Biochemist: This site is mostly helical, with charged side chains mixed among greasy ones, so a binder has to cover nonpolar surface without leaving polar groups stranded. The target is a DUF1318 domain-containing protein from Rhodospirillales, and the binder is a nanobody.

Target sequence: MTRFRISFFAALTAAALLLAAPGGPAAAQSLDDLRASGKVGESYTGLAVARDPSVSDFVEEVNAKRRAIYAEQAQKTGASVADVGAVYAREIVEQLPAGTWVLTDQGEWVQQ

Starting nanobody: QVQLVESGGGMVQPGGSLRLSCAASGFTFSKRPMSWVRRAPGKGPEWVSTINGSGGRTSYADSVKGRFTISRDNAKNTLYLQMNSLKPEDTALYYCATMRIRDDDFTEHWGQGTQVTVSS

How are the designs judged?

Structural biologist: Every structure and every verdict on binding comes from prediction, with nothing measured. Each design is made from the working design, the best so far, and compared with it. Numbering runs sequentially along each chain, with no antibody scheme.

Biochemist: What does D to Y at position 103, in CDR3, do?

Structural biologist: The modelled interface deteriorates. The aspartate hydrogen bonds to target S30, though it sits near the like charge of target D32. Tyrosine removes that charge but adds a bulky ring. The variant cannot be placed reliably, so its contacts are unknown.

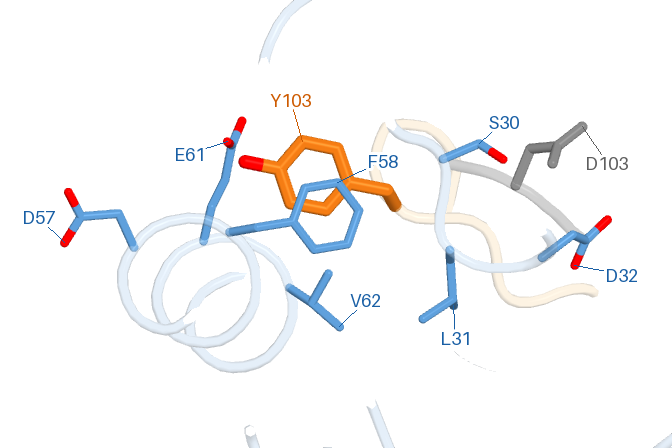
D to Y at position 103, overlaid on the earlier pose near target S30 and D32, with the old side chain gray, the new one orange and target residues blue. These views use one predicted model apiece and draw its polar contacts as dashes; the text follows the consensus of the predictions, so the two can differ.

Biochemist: And T to N at position 50, in CDR2?

Structural biologist: It scores about level, so we keep threonine. Either side chain rests against target E94. Binder W47 gains a hydrogen bond to target E91 while binder S35 stops packing there, and such exchanges may cancel out.

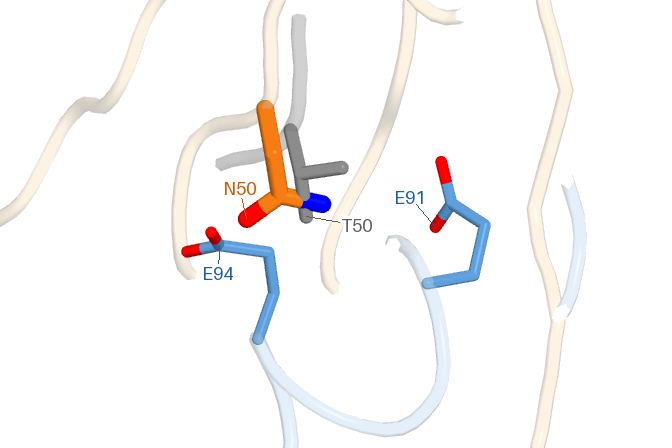
T to N at position 50, beside target E91 and E94.

Biochemist: What about R to L at position 57, in the same loop?

Structural biologist: That scores below the working design. Arginine forms a salt bridge with target E94 and hydrogen bonds to its backbone. A leucine side chain can do neither, which is the likely cost, though no dependable pose emerges.

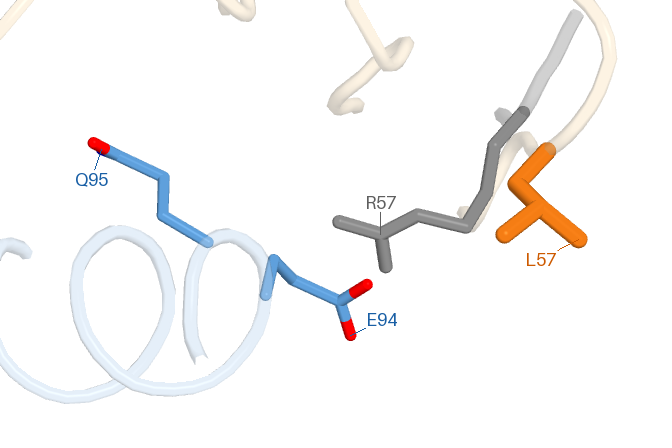
R to L at position 57, near target E94 and Q95.

Biochemist: Suppose CDR3 takes M to N at position 99 and E to N at position 108.

Structural biologist: The modelled interface improves, and this becomes the working design. Methionine touches target Y88, E91 and I92, whereas asparagine keeps only Y88. Position 108 still lies against target I69 and Y88 and hydrogen bonds to the latter. Shedding a negative charge near a glutamate-bearing surface may help, but neither mutation can be credited alone.

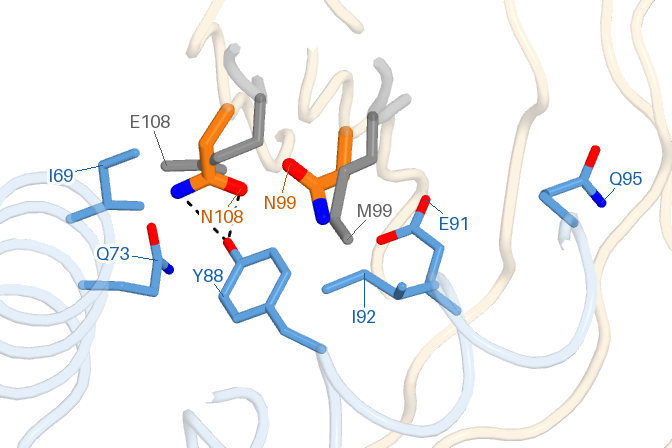
M to N at position 99 and E to N at position 108, with target I69, Y88, E91 and I92.

Biochemist: From there, how does N to M at position 108 fare?

Structural biologist: It scores far below the working design and has no trustworthy pose. Methionine cannot reproduce the amide's hydrogen bond to target Y88, so a polar side chain seems to suit this spot.

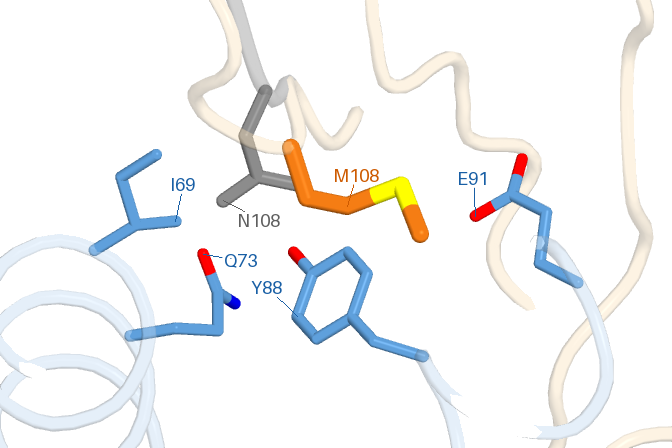
N to M at position 108, overlaid on the earlier pose by target I69 and Y88.

Biochemist: What happens with D to R at position 103?

Structural biologist: The modelled interface deteriorates sharply. The aspartate now touches target S30 and L31 and hydrogen bonds to the L31 backbone. Arginine might seem a match for target D32, yet the complex becomes uncertain. Taken with tyrosine, this suggests a preference for a short hydrogen bond acceptor.

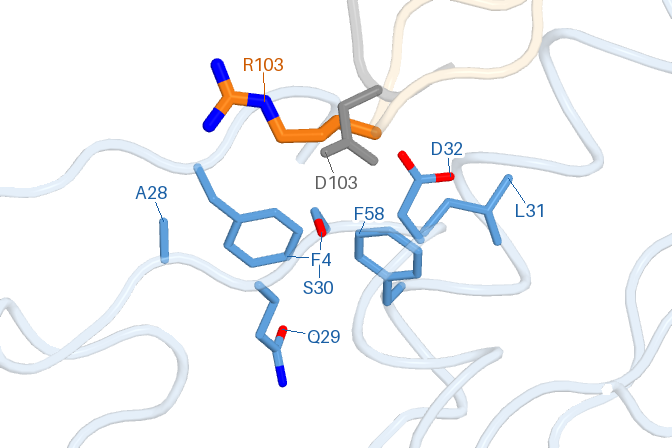
D to R at position 103, near target S30, L31 and D32.

Biochemist: Take one mutation in each CDR: S to R at position 35, S to T at position 59 and R to S at position 102.

Structural biologist: Together they score far below the working design. Binder S35 and S59 hydrogen bond to target E91 and E94 respectively, and binder R102 pairs with target D32. All those polar contacts are put at risk, and without a reliable pose I cannot divide the blame.

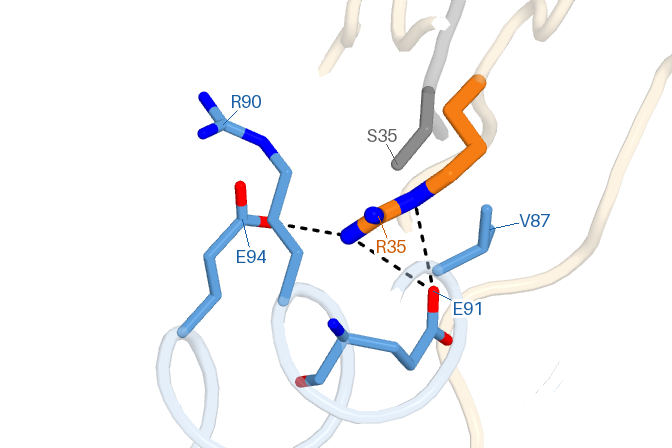
S to R at position 35, with target V87, R90, E91 and E94.

Biochemist: How about N to S at position 52, R to L at position 100 and I to L at position 101?

Structural biologist: The modelled interface improves greatly, and all three carry forward. In CDR3, R100 has no stable partner, but L100 nestles among target R66, I69, Y70, Y88 and I92. Position 101 lets go of target I92, while position 52, in CDR2, still only grazes target Q95. Burying leucine in that largely hydrophobic patch is the plausible gain, though it is not isolated. Binder N108 also loses its hydrogen bond to target Y88, so that bond appears dispensable here.

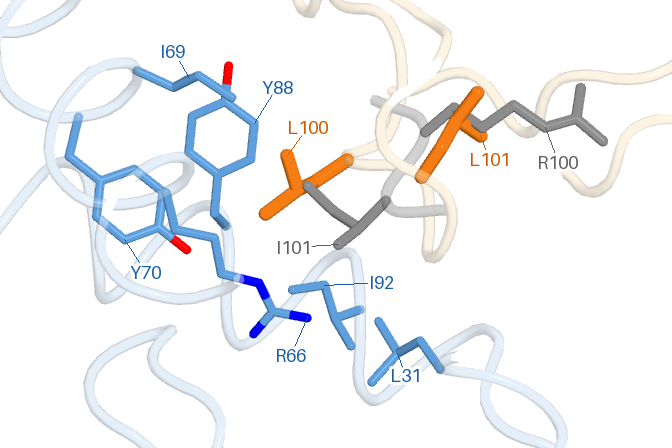
R to L at position 100 and I to L at position 101, with target R66, I69, Y70, Y88 and I92.

Biochemist: What comes of T to I at position 98, in CDR3?

Structural biologist: It scores above the working design and replaces it. Both residues merely brush target Y88 and E91, so direct contacts don't explain the result. Binder N108 gains a hydrogen bond to target K76, perhaps through a shift in the loop.

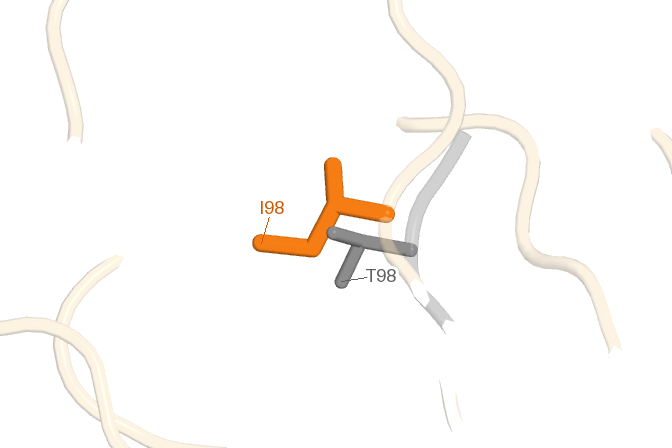
T to I at position 98, with no target residue close enough to draw.

Biochemist: And T to L at position 50, S to T at position 52 and L to F at position 100?

Structural biologist: The modelled interface deteriorates. Position 50 stays against target Q95, and position 52 loses its faint touch there. Leucine 100 sits among target I69, Y70, Y88 and I92, while phenylalanine only skims Q95. The ring may fit that patch poorly, although the other mutations could contribute.

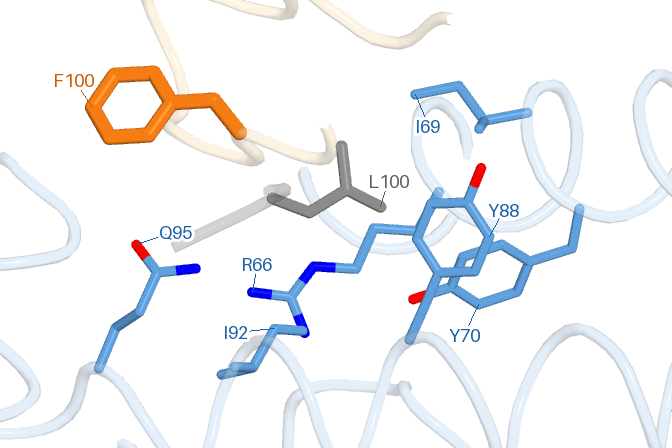
L to F at position 100, with target I69, Y70, Y88, I92 and Q95.

Biochemist: What if R to Y at position 57 comes with L to V at position 100?

Structural biologist: That design scores far below the working one, with its placement unresolved. Binder R57 hydrogen bonds to the backbone of target E94 and L96, which tyrosine is unlikely to mimic. Valine may also be too short to fill leucine's place. Either change could be responsible.

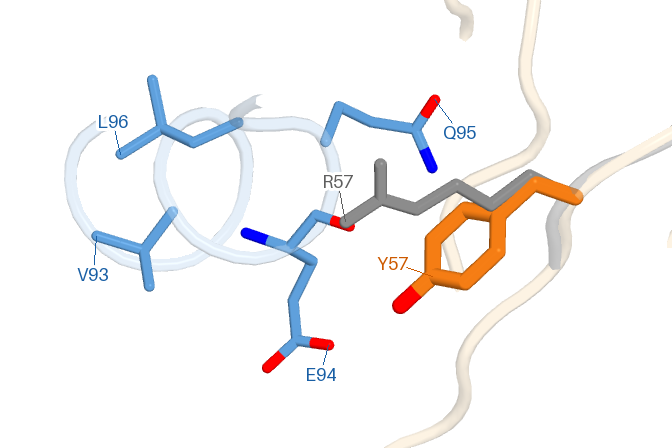
R to Y at position 57, overlaid on the earlier pose beside target E94, Q95 and L96.

Biochemist: Consider S to M at position 35, I to V at position 51 and L to N at position 101.

Structural biologist: The modelled interface deteriorates severely, leaving no credible pose. In the working design, L101 now lies against target Q95 and L96, and its backbone bonds to target R35. Binder S35 touches target E91, while I51, in CDR2, hardly reaches the target. Lost nonpolar contact at 101 or crowding at 35 could explain it.

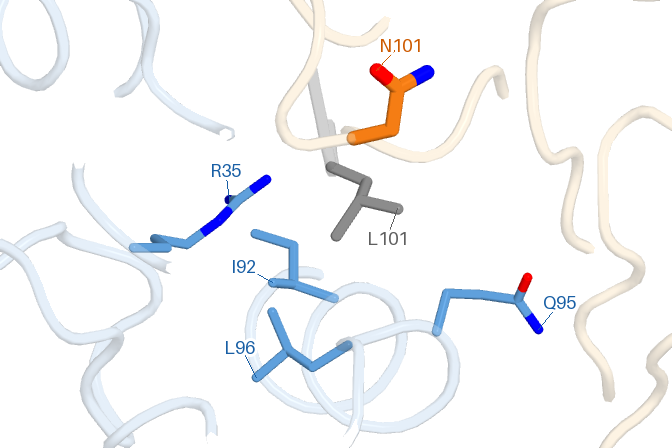
L to N at position 101, overlaid on the earlier pose near target R35, Q95 and L96.

Biochemist: How does P to A at position 33, in CDR1, turn out?

Structural biologist: It scores above the working design and is kept. Alanine touches target Q95 just as proline does. Elsewhere, binder I98 gains a backbone hydrogen bond to target Y88 and binder D103 a salt bridge with target K65, though the bond from binder N108 to target K76 goes. Removing proline's constraint may let the loops settle differently.

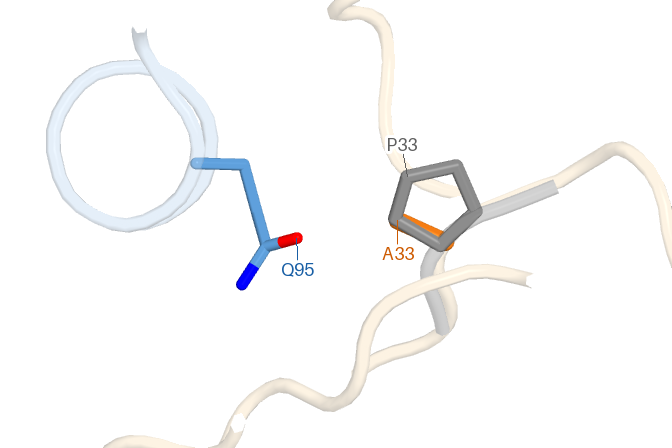
P to A at position 33, beside target Q95.

Biochemist: What about N to M at position 99, restoring the starting residue?

Structural biologist: The modelled interface deteriorates markedly. Asparagine hydrogen bonds to the backbone of target E91, whereas methionine only leans on target E91 and Q95. Binder R57 and L101 lose hydrogen bonds too, suggesting that the small amide helps align the wider interface.

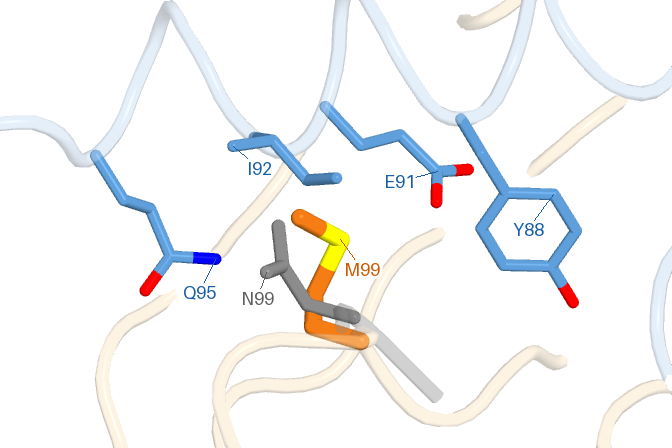
N to M at position 99, with target Y88, E91, I92 and Q95.

Biochemist: And L to E at position 100?

Structural biologist: It scores far below the working design. Leucine's contacts with target I69, Y70, Y88 and I92 vanish, and glutamate finds no lasting partner. Stripping water from a carboxylate to bury it in that patch is probably too costly.

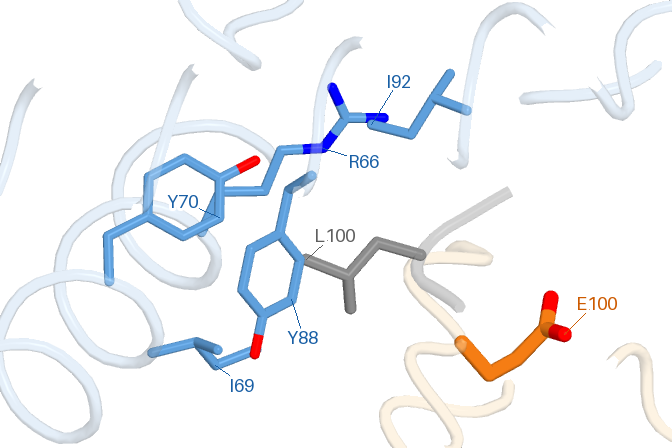
L to E at position 100, with target I69, Y70, Y88 and I92.

Biochemist: What follows from S to M at position 35 with D to W at position 104?

Structural biologist: The modelled interface deteriorates steeply. Methionine adds target Y88 to serine's contact with E91, and tryptophan, in CDR3, presses on target K65, which aspartate scarcely reaches. However, binder A33 leaves target Q95, and binder R57 loses hydrogen bonds to target E94 and Q95. The added bulk may displace them. Every design enlarging position 35 fares badly, but always alongside other mutations.

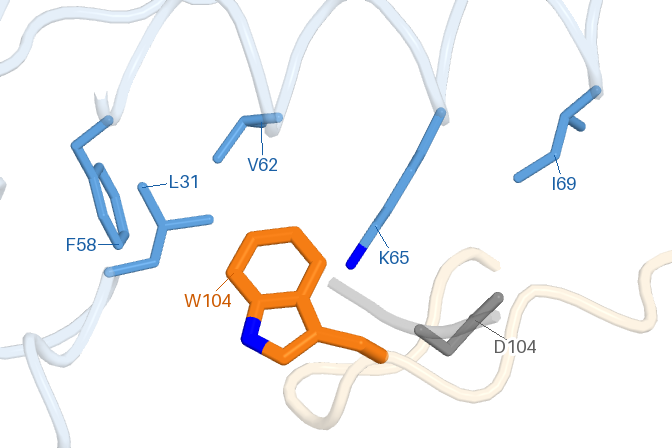
D to W at position 104, near target V62, K65 and I69.

Biochemist: How does N to I at position 99 compare?

Structural biologist: It scores far below the working design. Isoleucine contacts target E91 and I92 but cannot make asparagine's hydrogen bond to the E91 backbone, and binder L100 loses touch with target I92. As with methionine, nonpolar packing seems a poor substitute for that bond.

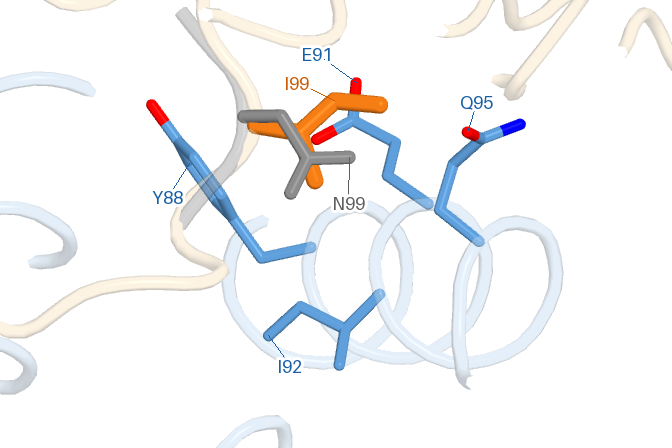
N to I at position 99, with target Y88, E91, I92 and Q95.

Biochemist: Which design is best overall?

Structural biologist: The one carrying A33, S52, I98, N99, L100, L101 and N108. It scores far above the starting nanobody, and its interface is predicted with confidence.

Final sequence: QVQLVESGGGMVQPGGSLRLSCAASGFTFSKRAMSWVRRAPGKGPEWVSTISGSGGRTSYADSVKGRFTISRDNAKNTLYLQMNSLKPEDTALYYCAINLLRDDDFTNHWGQGTQVTVSS

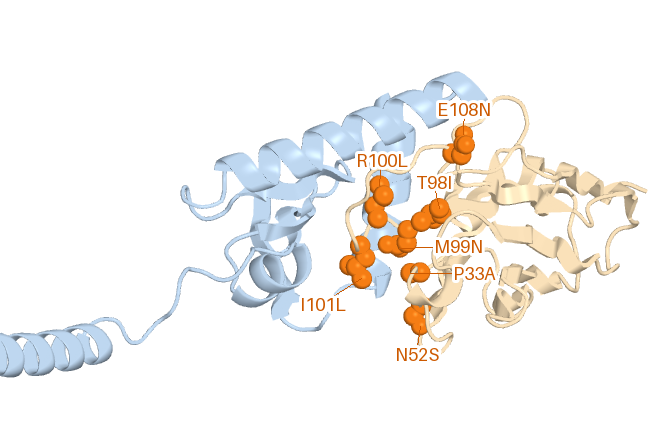
The whole final complex, with the target pale blue, the binder pale orange and side chains that differ from the start as orange spheres.

Biochemist: So what does this target want from a binder?

Structural biologist: The predictions favor a hydrophobic anchor surrounded by well-placed polar groups. Binder L100 covers target I69, Y70, Y88 and I92, and binder L101 meets target R35, Q95 and L96. The framework extends the packing, with V37 and P45 on target V87, W47 along target R90, E91 and E94, and W110 against target V84 and Y88.

Around these, the models favor asparagine at 99 and arginine at 57 to hydrogen bond with the target's backbone, and they retain serine at 59 for target E94 and aspartates at 103 and 105 for target K65. Alanine at 33 and isoleucine at 98 seem to help indirectly.

They argue against nonpolar replacements at 57, 99 and 108, large residues at 103 and a charge at 100. Less certainly, since those mutations come in groups, they favor keeping position 35 small and avoiding phenylalanine or valine in place of leucine at 100.